Designing a minibinder against 8-oxo-dGTP diphosphatase

A phenylalanine on a loop marks this site on 8-oxo-dGTP diphosphatase, with glutamines and charged residues nearby.

Target: MILVSAAIIRNTAGEILICQRGAGGSCAFLWEFPGGKQEAGETAADCLVRECREELGIEIDIVALIEQTSYTYPDNKIGLSFFAAQITGGVPQKSVHQEILWVRPAELLQYQFCPADTEIVGRLAQGE

Starting 89-residue binder: QKLSPEEELDAIKQFATQLSEQSYEALIKIYVKETGKEDYLSFKEFQEAVEAIKEGEEPDEDAQEKLLDLLDFMRERFGDDFKYDDYDR

Predicted complex (target, then binder):
């Protein structure tokens, strides 16, 4: 099982940062929250800090674990941990993603997310 | 970014076997936004065109032209291949 950590990052207006995946695989061009595969010897927090630096050019602090789940794709199974996080430095920059956006929670349902993210998207859209 | 028609068809076959309807719709939004073209295949038409090619048949001329336009856009926009992630998310 592949361990994945993702960050739910809010700005001062209460908007949530979402990222559009690029080409490749059945999840091509679908939306996700920033994060990635946890590497050997990393904590989930270390993974998120590293991924946010590499992918978005930002520094973050982890606030709390929001949700843990798993999802089974045809070729793999992933374990996801979603953390509330805050930006402590930098402004998100697009590099590896097709697009990045700040969106209000109520607007999340207008975007097509990866299957593994749909449950937390529904929860966030309810205001949680 | 000089691709033969055969190379373009091979890329479509590979990409189409893993492409969900949601991913196709998201791709088309990018295509329309960046090219201004609104004359594109629906997901059903795209699947039928790809399936015909896989079976050694030709899609109709209009469907084939639209498929190749989309492939050319994808190659120019996303580089020389369609790499898969280590995992689907």
């Amino acid at each position: 099982m592949i361990l994945v950590s993702a960050a739910i990052i809010r700005n001062t207006a209460g908007e949530i940062l979402i990222c559009q995946r690029g080409a490749g695989g059945s999840c091509a061009f679908l939306w996700e929250f920033p994060g990635g595969k946890q590497e050997a010897g990393e904590t989930a927090a270390d993974c998120l800090v590293r991924e946010c630096r590499e992918e978005l050019g930002i520094e973050i602090d982890i606030v709390a674990l929001i949700e843990q789940t798993s999802y089974t794709y045809p070729d793999n199974k992933i374990g996801l941990s979603f953390f509330a996080a805050q930006i402590t430095g930098g402004v998100p920059q697009k590099s590896v993603h097709q697009e990045i956006l700040w969106v209000r929670p109520a607007e999340l349902l207008q975007y097509q997310f990866c299957p593994a993210d749909t449950e937390i998207v529904g929860r966030l859209a309810q205001g949680e | 970014q000089k691709l033969s028609p055969e190379e373009e068809l091979d890329a479509i076959k590979q990409f189409a076997t893993q492409l969900s309807e949601q991913s196709y719709e998201a791709l088309i939004k990018i295509y329309v936004k960046e090219t201004g073209k609104e004359d594109y295949l629906s997901f059903k038409e795209f699947q039928e065109a790809v399936e015909a090619i896989k079976e050694g048949e030709e899609p109709d001329e209009d469907a084939q032209e639209k498929l190749l336009d989309l492939l050319d856009f994808m190659r120019e926009r996303f580089g020389d291949d369609f790499k898969y992630d280590d995992y689907d998310r």

The structures and binding outcomes here are all computed, with no affinity measurements behind them. Each mutant is made from the running best, and its replacements are dropped unless it takes over that role.

Binder S23, in helix 2, hydrogen-bonds to the backbone of target S26 and A28. If the binder carried S23I, would predicted binding get stronger? No, it would weaken. No reliable pose emerges, perhaps because isoleucine is bulkier and lacks the bonding hydroxyl.

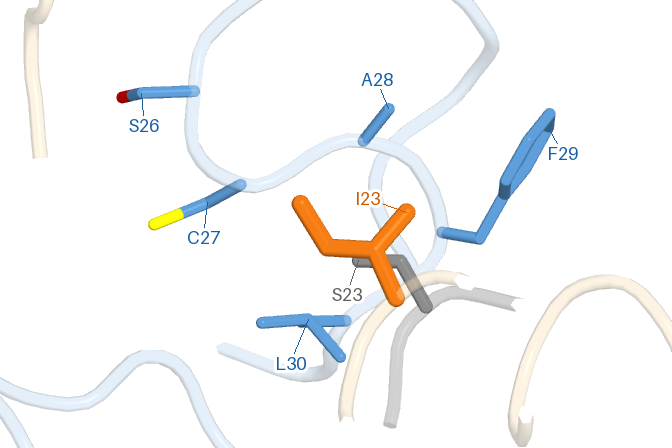
S23I, with the old side chain gray, the new one orange and target residues S26 to L30 blue. Here and below, any dashes link polar atoms that lie close in one sampled model; only those that persist from model to model count as bonds in the text.

K83L, D86E and Y87D alter the binder's tail loop, where only Y87 of the three brushes the target, including R21 and K37. Are they harmful or helpful? Neither; the prediction is roughly neutral. Binder E86 grazes target G24 and G25, and D87 grazes K37, probably too lightly to matter.

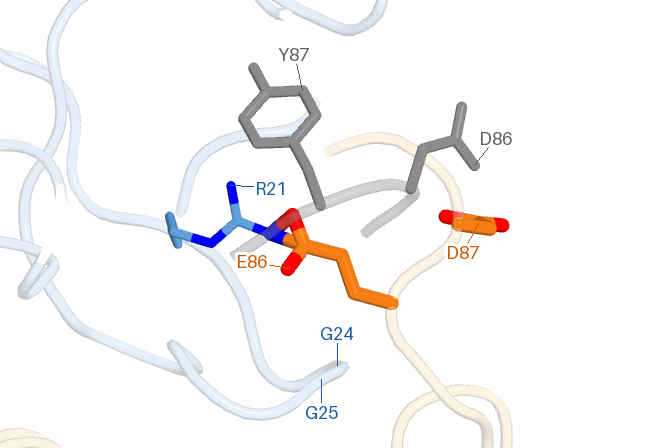
Y87D and D86E near target R21, G24 and G25, with the old binder overlaid on the new pose.

Binder A26, in helix 2, rests against target F29. Does A26E undermine the running best? No, it builds on its predicted binding and takes over. Glutamate keeps that contact and hydrogen-bonds to target Q112, apparently reaching a polar partner that alanine cannot.

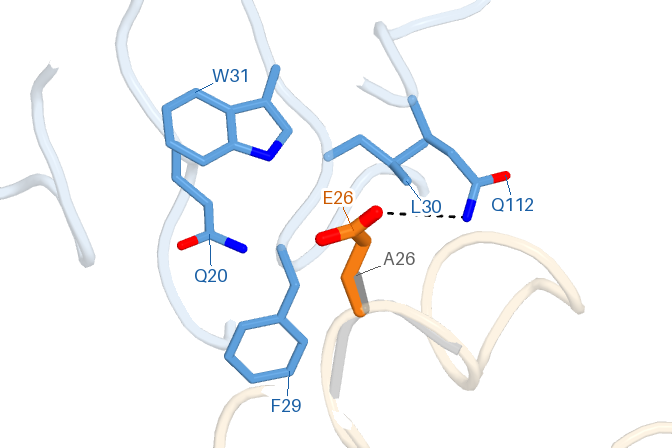
A26E among target Q20, F29, W31 and Q112.

Binder L27 lies against target F29, E34 grazes target Q98, and the terminal R89 forms salt bridges with target E32 and D117. Do L27A, E34D and R89A together raise predicted binding? They don't; they lower it. Binder A27 still meets F29, but A89 loses both bridges, a likely though unisolated cause.

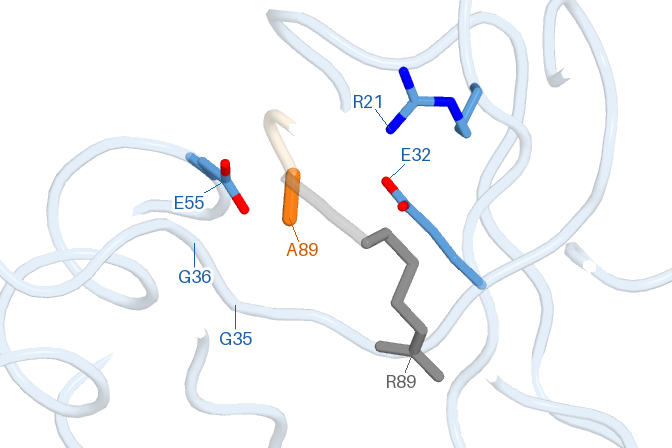
R89A near target R21, E32 and G35, with the old binder overlaid on the new pose.

Binder E26 touches target F29 and bonds to Q112. Is the E26L mutant expected to bind more tightly or more loosely than the running best? More loosely. Leucine contacts target F29 and L30, but nonpolar packing seems a poor substitute for the hydrogen bond.

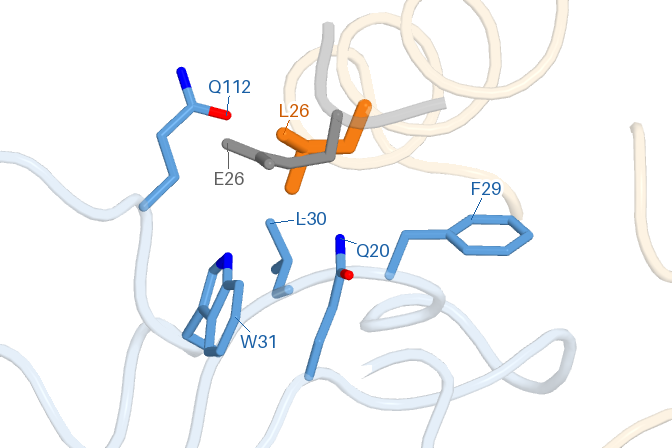
E26L beside target F29, L30 and Q112.

Binder L27, in helix 2, leans on target F29. What is the outcome of L27I? Greatly impaired binding is predicted. Isoleucine still touches F29, while binder E26 loses its packing against target Q112. Branching near the backbone may disturb the fit, though the contacts hardly explain so large a loss.

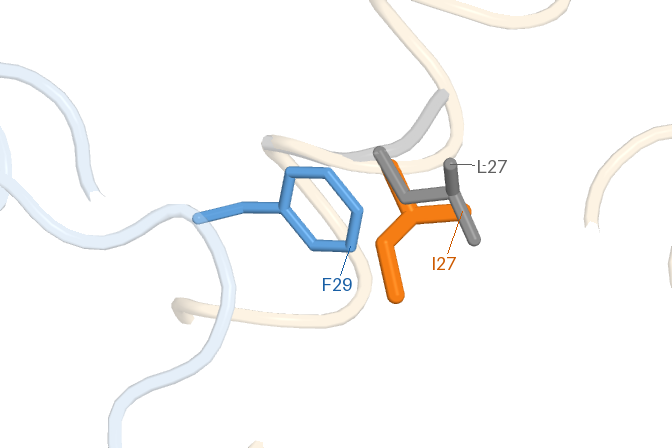
L27I beside target F29.

Binder I30, also in helix 2, sits against target F29 and Q98. With I30F, would modelled binding strengthen? No, it would weaken instead. The ring also reaches target Q20, but packing is lost between binder E26 and target Q112 and between binder M74 and F29, suggesting crowding.

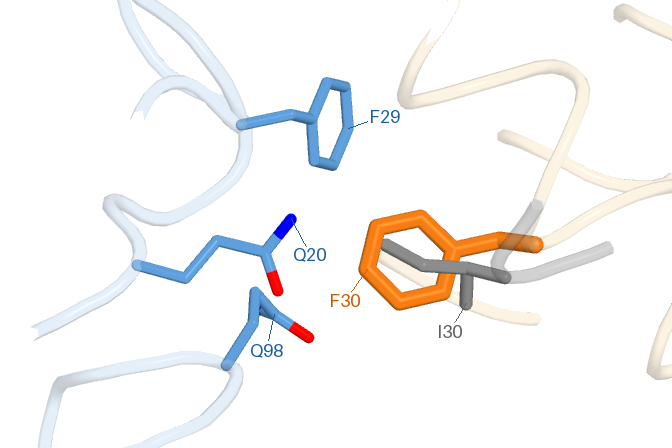
I30F among target Q20, F29 and Q98.

Binder F15, in helix 1, has no lasting target contact. Is F15Y harmful or helpful to the complex? Helpful, by prediction, and it is carried forward. Tyrosine makes no steady contact here either. Binder F82 now meets target F29, but the contacts give no clear explanation.

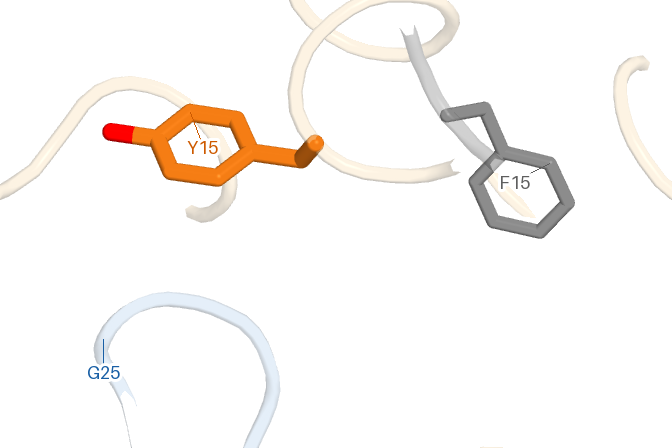
F15Y near target G25.

Binder K29, in helix 2, only brushes target Q112. Does K29W undermine the running best? Yes, predicted binding falls sharply. Tryptophan finds no stable partner, and binder F82 leaves target F29. Lost charge or added bulk may be responsible, but the size of the drop is unexplained.

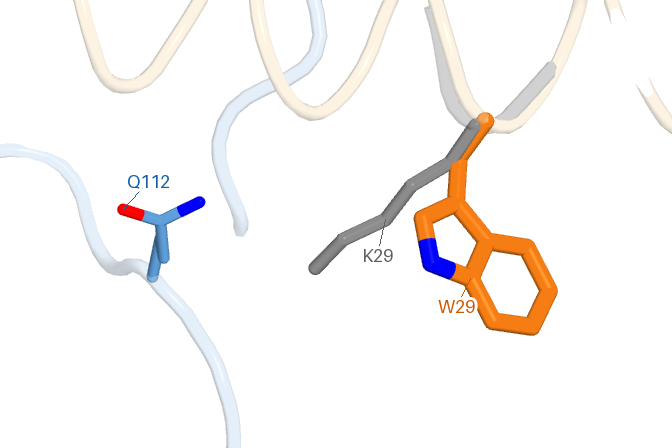
K29W near target Q112.

Binder E26 now hydrogen-bonds to target Q20 and Q112. Does E26Q raise predicted binding? No, it lowers it. Glutamine stays against target F29 but makes neither bond, and binder E25 loses its own bond to Q112. The target's amides seem to prefer a charged acceptor.

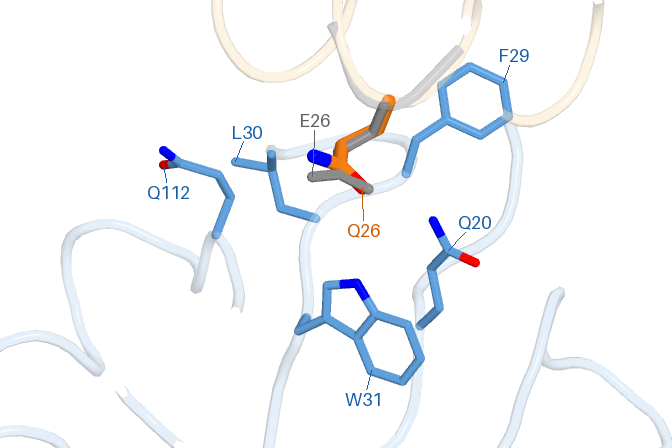
E26Q among target Q20, F29 and Q112.

Binder E34, in helix 2, lightly touches target Q98. Does the E34D mutant bind more tightly or more loosely? Neither; it is expected to bind about as well. The shorter aspartate loses that touch, which presumably contributes little.

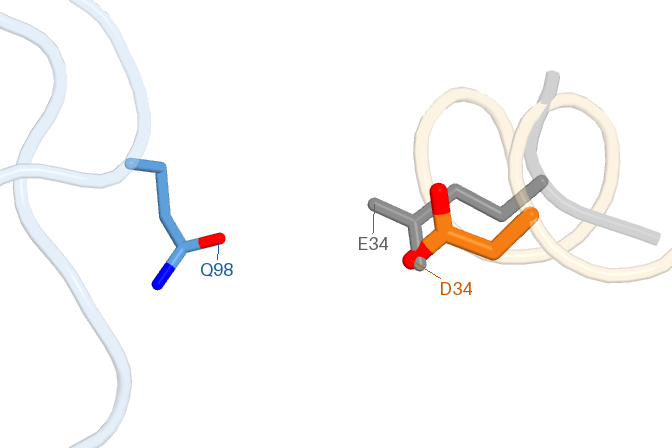
E34D near target Q98.

Binder E55, in helix 3, has no steady target contact; F78, in helix 4, meets target A23 and F29; and Y87 lies against target D75 and N76. What follows from E55N, F78Y and Y87Q? Improved binding is predicted, and all three are kept. Binder N55 remains unengaged, Y78 bonds to target Q98, and Q87 bonds to target S26 and K37 while touching Y73. The added hydrogen bonds may help, but no single replacement can be credited.

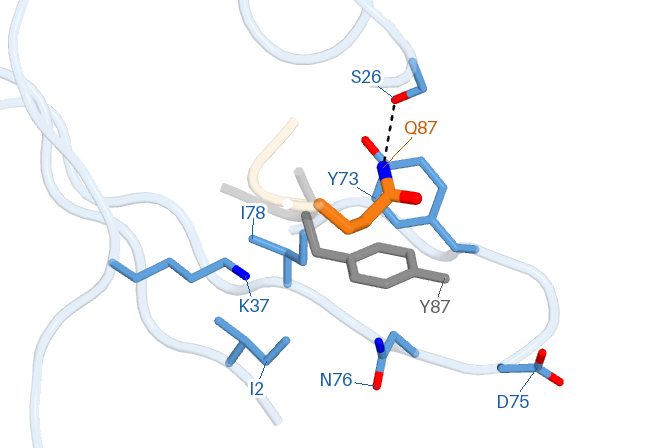
Y87Q among target S26, K37, Y73, D75 and N76.

Binder E34 skims target Q98, while R89 pairs with target E32 and D117 and bonds to the F33 backbone. If the binder carried E34I and R89K, would predicted binding strengthen? No, it would weaken. Binder I34 has no steady contact, and of those three bonds lysine keeps only the E32 bridge. Its single amine probably cannot match arginine's broad guanidinium group, though E34I may contribute.

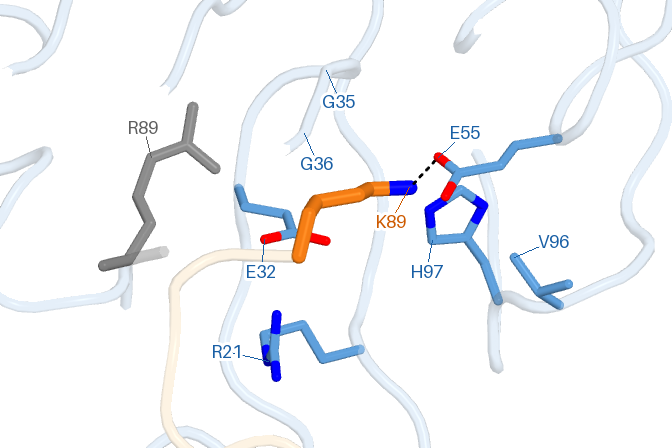
R89K near target E32, G35 and G36, with the old binder overlaid on the new pose.

Binder E26 bonds to target Q20 and Q112, L27 contacts target F29, and the tail's Y84 grazes target G24 and G25. Are E26A, L27M and Y84H harmful or helpful? Very harmful, according to the prediction. The F29 and glycine contacts persist, but alanine cannot make glutamate's hydrogen bonds, plausibly explaining part of the loss.

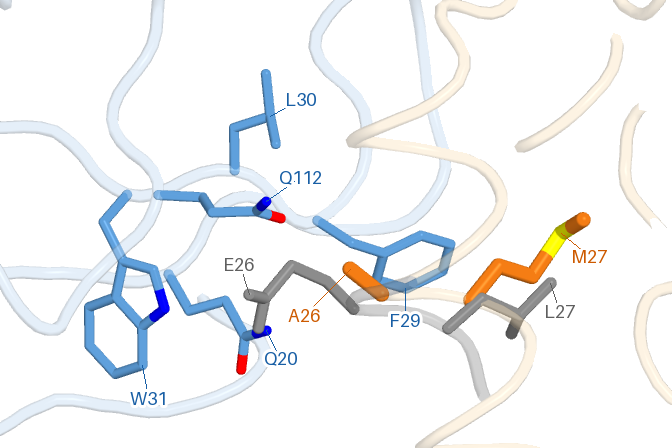
E26A and L27M beside target Q20, F29 and Q112.

Binder Q22, in helix 2, rests on target Q112, and the tail's D86 forms a salt bridge with target K37. Do Q22E and D86R undermine the running best? No, they improve its predicted binding and both stay. Binder E22 keeps the Q112 contact, while R86 bridges to target E32 and E55. Pairing with these acids may outweigh the nearby positive charge of target R21 and the bonds binder Q87 loses, although Q22E could also help.

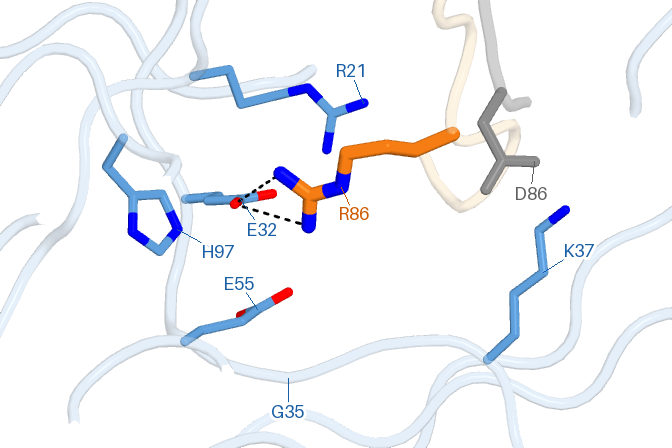
D86R among target R21, E32, K37 and E55.

Binder I30 meets target F29 and Q98, the tail's F82 brushes target A23 and G24, and R86 holds its two salt bridges. Do I30Q, F82N and R86L raise predicted binding? They don't; they lower it greatly. The complex has no dependable pose, possibly because nonpolar packing and charge pairing are removed together.

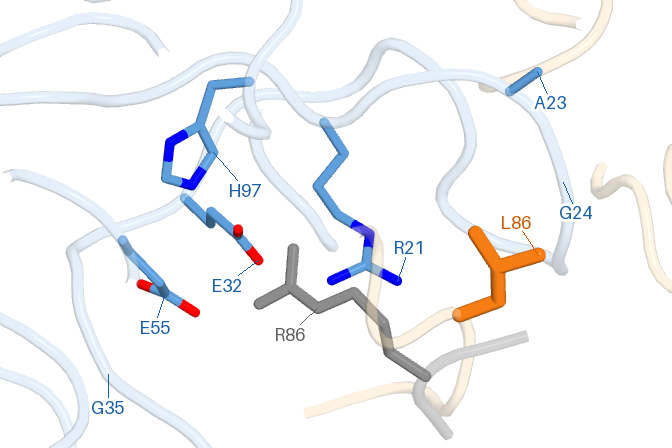
R86L near target R21, E32 and E55.

With binder I30 still against target F29 and R86 paired with target E32 and E55, does a mutant with I30T and R86D bind more tightly or more loosely? Far more loosely, as modelled. The pose shifts, threonine bonds to target Q98 but leaves F29, and aspartate has no steady partner. Lost packing and repulsion from the target's acids may both contribute.

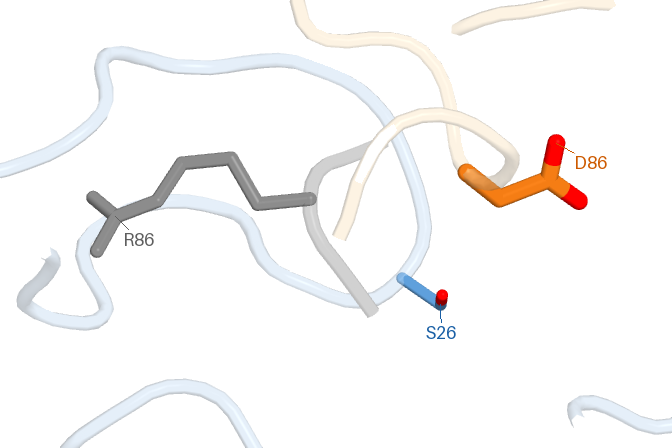
R86D with target S26, the old binder overlaid on the new pose.

Binder E26 now bonds to target Q20, W31 and Q112, while Q87 skims target I2, K37 and I78. What is the outcome of E26Q with Q87Y? Severely impaired binding is predicted. Binder Q26 retains only target F29, and Y87 just reaches target R21. The three lost bonds probably matter, since E26Q is also unfavorable alone.

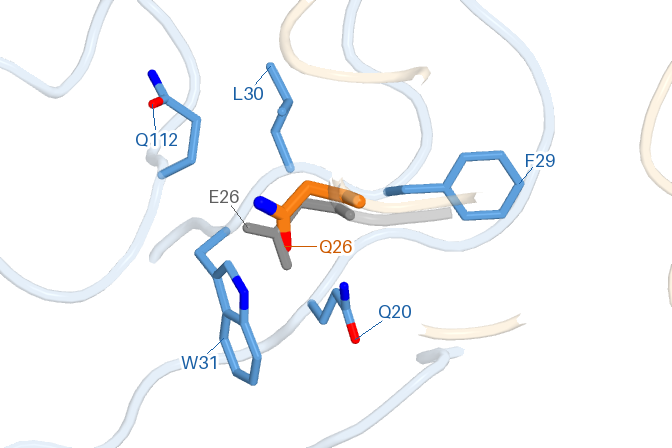
E26Q beside target Q20, W31 and Q112.

Binder Y78 lies against target A23 and F29 and bonds to Q98. Would Y78F strengthen predicted binding? No, it would stay about the same, so tyrosine remains. Phenylalanine keeps the packing, while the bonds to Q98 from here and from binder E34 disappear, suggesting that the hydroxyl is dispensable.

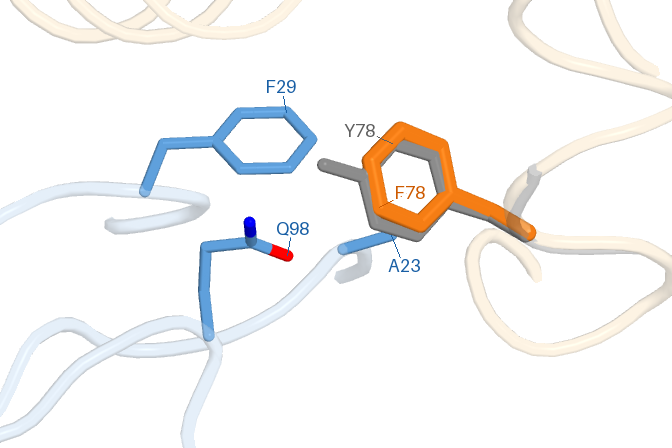
Y78F among target A23, F29 and Q98.

The overall best carries F15Y, Q22E, A26E, E55N, F78Y, D86R and Y87Q. It is predicted to bind far better than the starting binder, with a confidently modelled interface.

Final binder: QKLSPEEELDAIKQYATQLSEESYEELIKIYVKETGKEDYLSFKEFQEAVEAIKNGEEPDEDAQEKLLDLLDFMRERYGDDFKYDRQDR

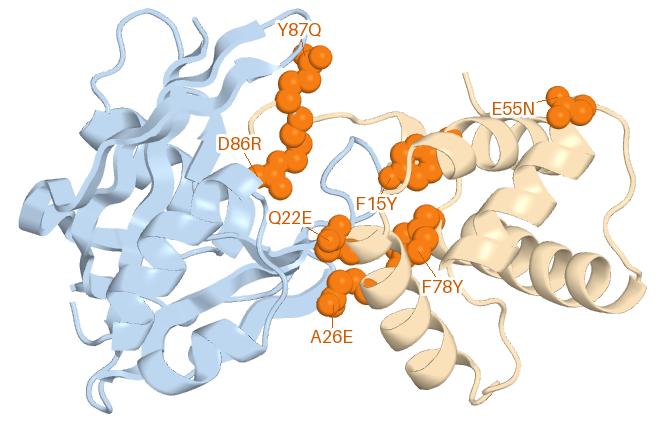
The final complex, with the target pale blue, the binder pale orange and side chains that differ from the start as orange spheres.

The predictions favor a binder that surrounds target F29 with closely fitting nonpolar groups: leucine at 27, isoleucine at 30 and either phenylalanine or tyrosine at 78. Beside this patch they favor glutamate at binder position 26, bonding to target Q20, W31 and Q112, and a small serine at 23, bonding to the target's A28 backbone. Tyrosine is preferred at binder position 15, where it bonds to the backbone of target G24 and G25 in the final complex.

In the binder's tail, the predictions favor arginines at 86 and 89, facing target E32, E55 and D117, although that evidence comes from combined replacements. They weigh against isoleucine at binder positions 23 or 27, tryptophan at 29, phenylalanine at 30, and giving up the carboxylate at 26.